The starting design is an 83-residue helical minibinder that lays its second and third helices across a largely helical face of a bacterial FAS1 domain-containing protein. Nothing here is measured in a lab: both the structures and the effects of edits are computed.

Target sequence: MFKTTFAGAAIALALATPALSNGTDDKTIVDIAAEDGRFTTLVAAVSAAGLADTLSGDGPFTVFAPTDDAFAALPEGTVEGLLNDIPTLTSILTYHVVPGAVMSGDLSDGMMPETVNGQTVTIGVDGGVTVNDATVIIADIEASNGVIHVIDSVILPE

Starting design: FEEIEELIKKIEEILDSPDAKEKIEELKSLARKLFKAILKKQRENKGDPEAERQLKIYYKEFIVLYLKVLKIEKEIEEEEEDE

Binder Phe35, Tyr59, Phe62 and Ile63 cover an alanine-rich patch around target Thr40 and Ala44. Further along helix 3, binder Tyr66, Leu67 and Leu70 meet the region of target Asp68, Ala72 and Val79. Salt bridges join binder Arg43 to target Asp31 and binder Lys71 to target Glu76. All edits are to the binder, and each mutant is made from the running best, which it replaces only by ranking higher.

## Mutant 1

Phe35Leu + Lys71Glu changes the ring resting on target Ala34, Thr40 and Val43, and the lysine paired with target Glu76. The calculation strongly disfavors it. No reliable binding arrangement emerges. Reduced nonpolar coverage and repulsion from Glu76 could each contribute.

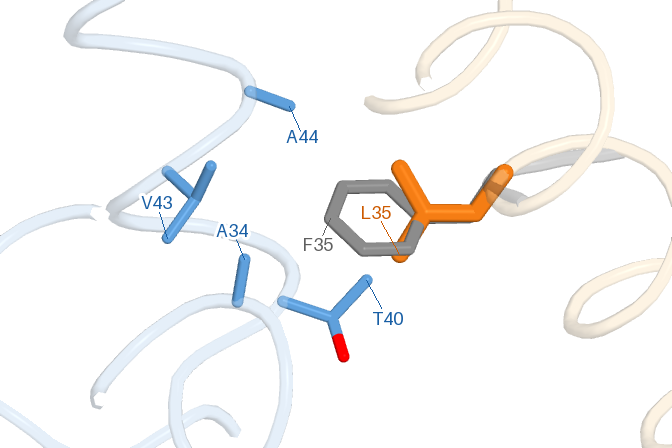
Phe35Leu is overlaid on the earlier pose near target Ala34, Thr40 and Val43, with the old side chain gray, the new one orange and target residues blue. These views use one predicted model apiece and draw its polar contacts as dashes; the discussion ignores those that don't recur across predictions.

## Mutant 2

Tyr66Arg + Leu67Asn replaces a tyrosine that touches target Thr40 and hydrogen-bonds to Asp68, and a leucine lying against target Val79. It ranks far lower. Its placement is uncertain, perhaps because polar asparagine suits the valine poorly, though arginine may share the blame.

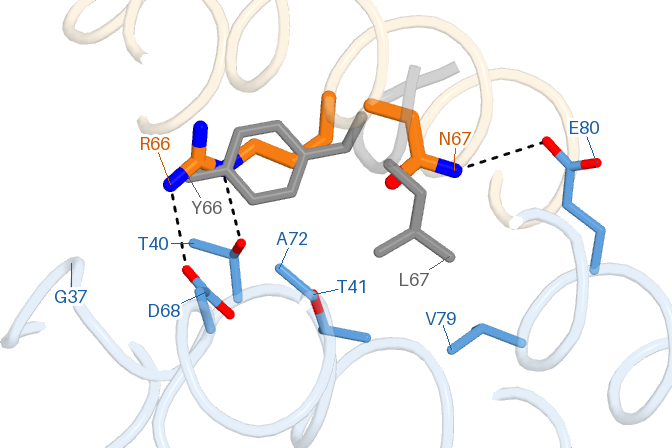
Tyr66Arg + Leu67Asn is shown with target Thr40, Asp68 and Val79.

## Mutant 3

Lys56Leu + Lys60Ser removes two lysines that touch target Ala48, with Lys60 also reaching target Leu83 and Ile86. The pair is expected to hurt badly. Leu56 keeps its contact, while Ser60 retains only target Leu83, suggesting that lysine's long hydrocarbon stem supplies useful packing at position 60.

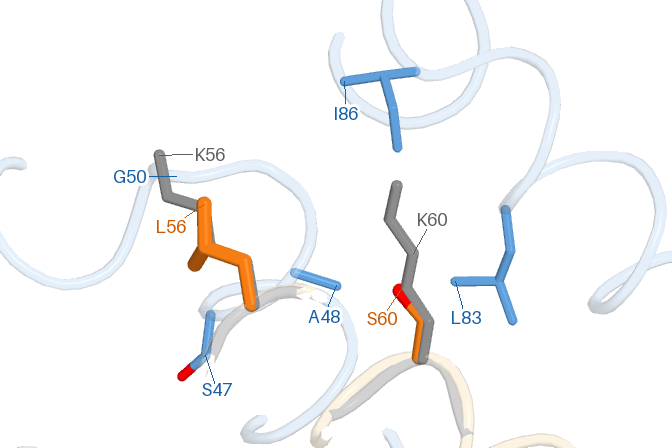
Lys56Leu + Lys60Ser appears beside target Ala48, Leu83 and Ile86.

## Mutant 4

Tyr66Lys exchanges the ring contacting target Thr40 and Asp68 for a flexible, positive side chain. It ranks higher and becomes the running best. Lys66 forms a salt bridge with Asp68, plausibly a better match than a neutral hydrogen bond. Elsewhere, binder Leu39, Arg43 and Leu67 gain target Ala34, Glu35 and Ala72 respectively, while binder Tyr59 leaves target Ala48.

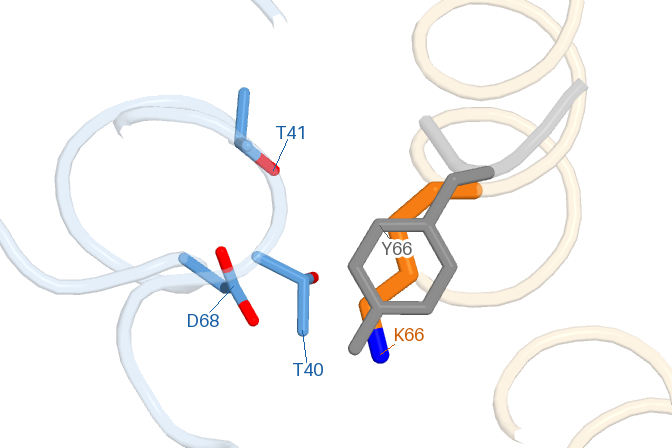
Tyr66Lys is shown with target Thr40, Thr41 and Asp68.

## Mutant 5

Arg32Phe + Leu70Met alters a helix 2 arginine with no lasting partner and a leucine on target Asp68 and Ala72. The calculation favors it, and both edits carry forward. Phe32 lies against target Gly37 and Thr40, and Met70 adds target Asp69, although binder Arg43 loses its bridge to target Glu35. Extra coverage from either edit could explain the gain.

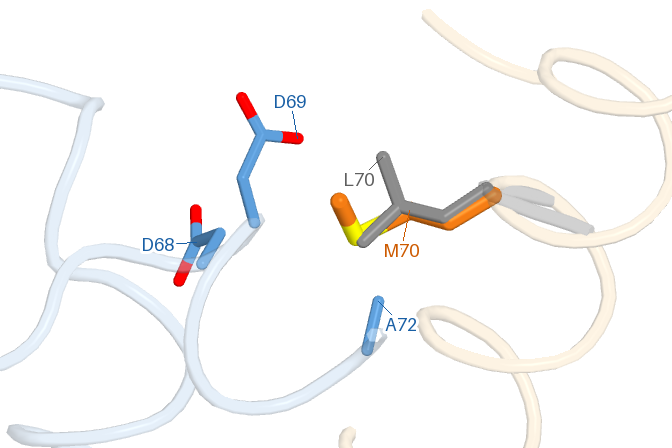
Leu70Met appears beside target Asp68, Asp69 and Ala72.

## Mutant 6

Lys66Asp + Leu67Arg changes the partner of target Asp68 and the leucine covering target Ala72 and Val79. This mutant ranks far below the running best. It has no dependable docked position, probably because acid now faces acid and a charge meets a nonpolar patch.

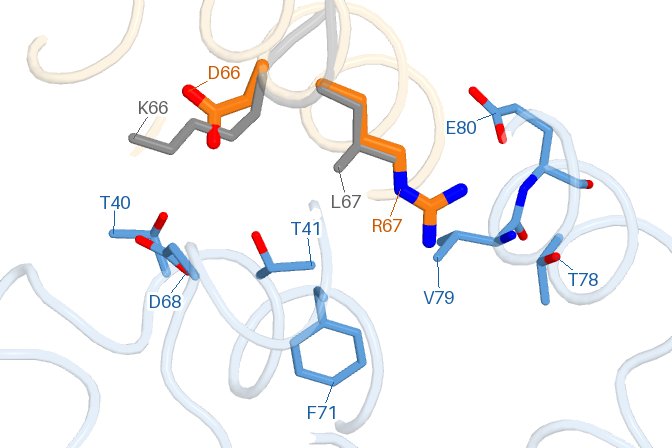
Lys66Asp + Leu67Arg is overlaid on the earlier pose near target Asp68 and Val79.

## Mutant 7

Asp48Asn + Lys56Arg edits a loop residue without consistent target contact and the lysine on target Ala48. The ranking hardly moves, so neither is kept. Arg56 preserves the contact and the charge, as befits a conservative swap, while binder Glu52 comes near the like-charged target Asp53.

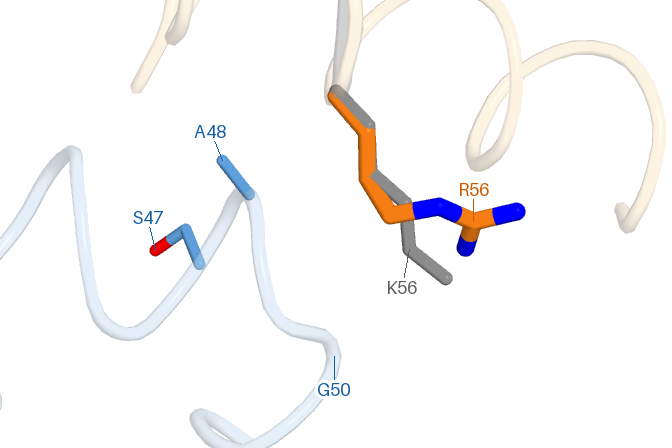
Lys56Arg is shown with target Ser47, Ala48 and Gly50.

## Mutant 8

Lys66Thr + Met70Asn shortens the lysine bridging to target Asp68 and the methionine spanning target Asp68, Asp69 and Ala72. It is heavily disfavored by the calculation. The binder cannot be placed with confidence; short polar groups likely sacrifice both charge pairing and packing.

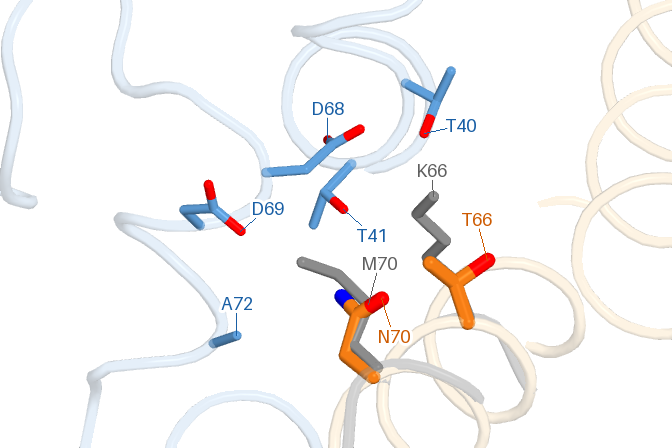
Lys66Thr + Met70Asn is overlaid on the earlier pose near target Asp68, Asp69 and Ala72.

## Mutant 9

Gln42Phe puts a ring where a helix 2 glutamine only grazes target Ser47 and Ala52. The edit is expected to hurt severely. No convincing complex forms. The rigid ring may not fit this edge, but such faint contacts do not explain so large a drop.

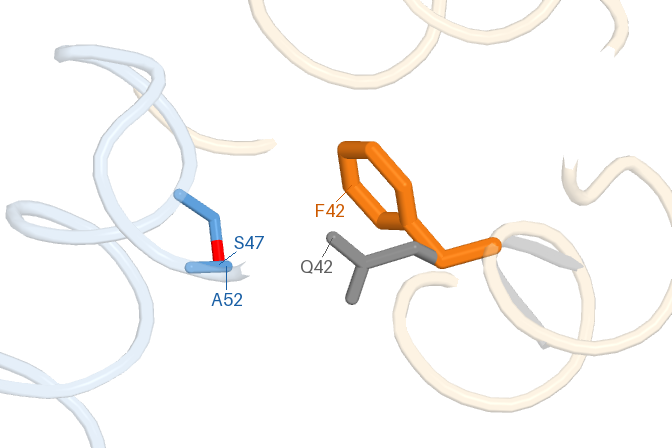
Gln42Phe is overlaid on the earlier pose near target Ser47 and Ala52.

## Mutant 10

Lys60Val + Ile63Thr alters the middle of helix 3. Lys60 touches target Ala48 and Leu83 and hydrogen-bonds to the latter's backbone, while Ile63 nestles among target Thr41, Ala44, Ala45 and Leu83. The mutant ranks much lower. Its binding geometry is unresolved, but valine's side chain cannot donate that hydrogen bond, and threonine probably brings unwelcome polarity into a mostly nonpolar site.

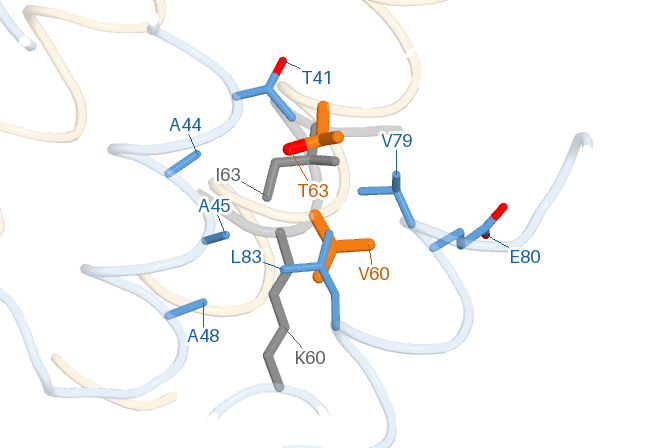
Lys60Val + Ile63Thr appears with target Ala44, Ala45, Ala48 and Leu83.

## Mutant 11

Lys60Tyr changes only the lysine that spans target Ala48 and Leu83. The calculation disfavors it sharply. Tyr60 still touches Leu83 but loses Ala48 and the backbone hydrogen bond, suggesting that bulk cannot replace a flexible chain tipped with a donor.

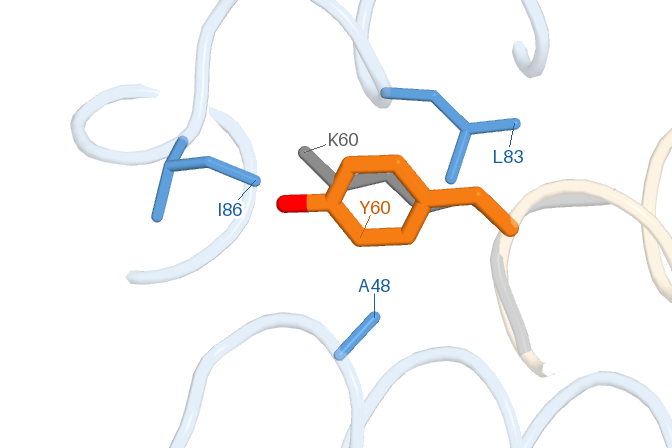
Lys60Tyr is shown with target Ala48, Leu83 and Ile86.

## Mutant 12

Lys56Arg + Glu83Gln changes the lysine on target Ala48 and the binder's terminal glutamate, which has no regular target partner. It ranks higher and becomes the running best. Arg56 still touches Ala48 and Gln83 remains unengaged, so contacts do not explain the gain. Since Lys56Arg also appeared in the neutral mutant 7, it cannot take the credit alone.

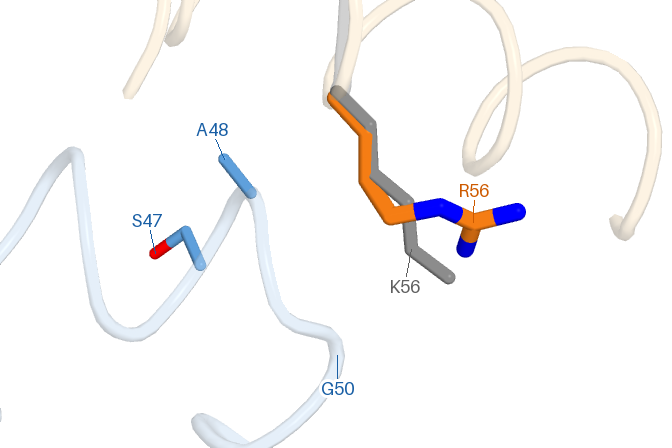
Lys56Arg appears beside target Ser47, Ala48 and Gly50.

## Mutant 13

Tyr59Phe + Phe62Tyr removes a hydroxyl from the ring on target Ala44 and Ser47 and adds one to the ring on target Thr40 and Ala44. The ranking is essentially level, and the running best stands. Phe59 gains target Ala48 and Tyr62 hydrogen-bonds to Thr40, while binder Leu39 loses target Ala34. The retained rings may matter more than their hydroxyls.

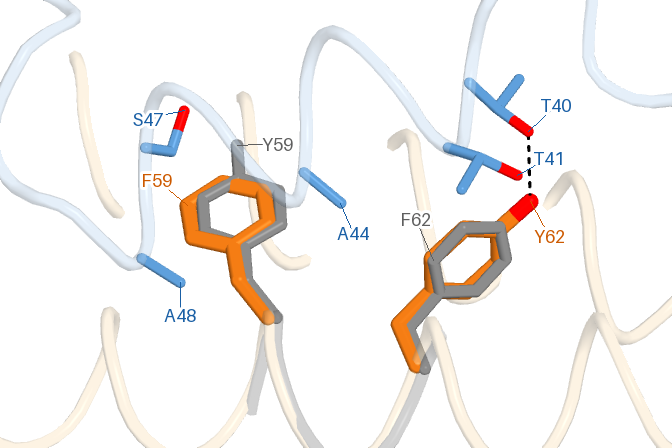
Tyr59Phe + Phe62Tyr is shown with target Thr40, Ala44, Ser47 and Ala48.

## Mutant 14

Gln42Glu + Tyr59Phe edits the glutamine skimming target Ser47 and Ala52 and the tyrosine on target Ala44 and Ser47. The calculation shows no clear preference, and neither edit is kept. Both positions hold their contacts, though binder Leu39 again leaves target Ala34. Glutamate resembles glutamine in shape, which may be why position 42 accepts it but not phenylalanine.

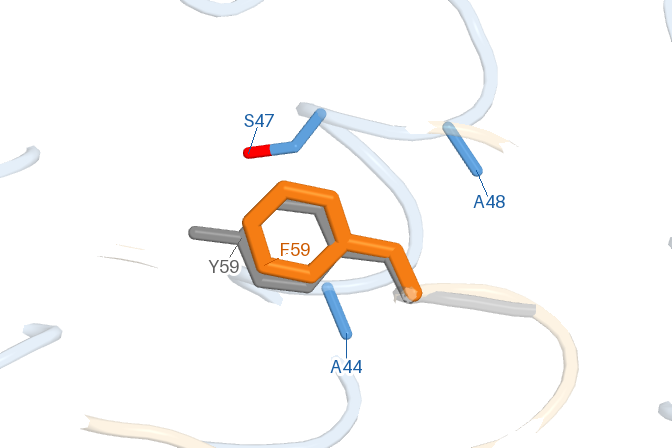
Tyr59Phe appears with target Ala44, Ser47 and Ala48.

## Mutant 15

Phe35Leu, now on its own, replaces the ring over target Ala34, Thr40 and Val43. It ranks far lower. Leu35 loses Ala34, binder Leu39 shifts from Ala34 to Val43, and binder Tyr59 gains target Ala48. The broad ring apparently covers this patch as leucine cannot, which could also account for mutant 1.

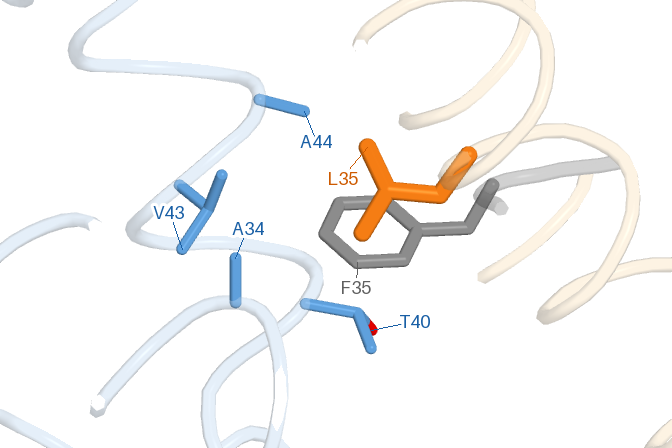
Phe35Leu is shown with target Ala34, Thr40 and Val43.

## Mutant 16

Phe32Arg + Tyr59Phe reverts the ring on target Gly37 and Thr40 and trims the tyrosine on target Ala44 and Ser47. It is expected neither to help nor to hurt, and is not adopted. Arg32 disengages, Phe59 holds its contacts, and binder Leu39 and Arg43 lose target Ala34 and Asp31 respectively. Phe32 thus looks dispensable, hinting that Met70 supplied the gain in mutant 5, although no mutant isolates it.

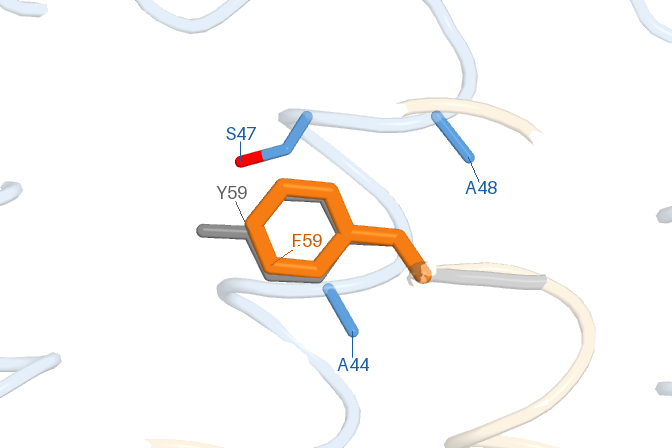
Tyr59Phe appears beside target Ala44, Ser47 and Ala48.

## The resulting design

The overall best carries Arg32Phe + Lys56Arg + Tyr66Lys + Leu70Met + Glu83Gln and ranks far higher than the start, with a confidently predicted interface.

Final sequence: FEEIEELIKKIEEILDSPDAKEKIEELKSLAFKLFKAILKKQRENKGDPEAERQLRIYYKEFIVLKLKVMKIEKEIEEEEEDQ

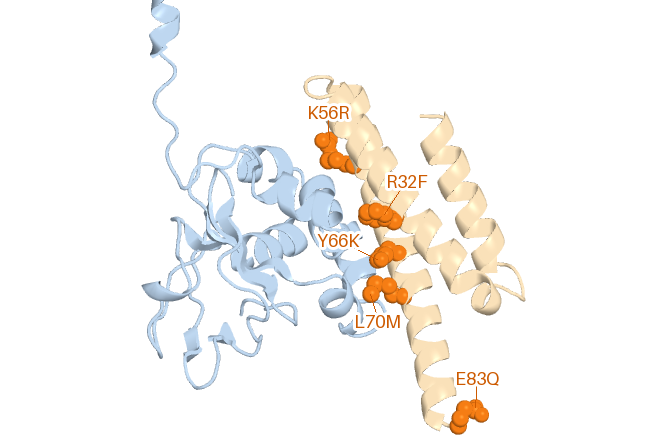
The final complex shows the target in pale blue and the binder in pale orange, with side chains that differ from the start as orange spheres.

## What the target wants

The predictions favor nonpolar coverage of the target's alanine-rich face, supported by well-placed lysines. Single edits give the clearest evidence: binder position 35 prefers phenylalanine over target Ala34, Thr40 and Val43, position 60 a lysine reaching the backbone of target Leu83, and position 66 a lysine facing target Asp68. Paired edits suggest keeping hydrophobic side chains at binder positions 63, 67 and 70. Positions 59 and 62 accept phenylalanine or tyrosine in the combinations tried, and position 32 appears permissive.

The predictions argue against shrinking binder Phe35, replacing Lys60 with a short or aromatic residue, or putting a bulky ring at position 42. With less certainty, they also disfavor acids opposite target Asp68 and polar or charged groups against target Ala44, Ala72 and Val79.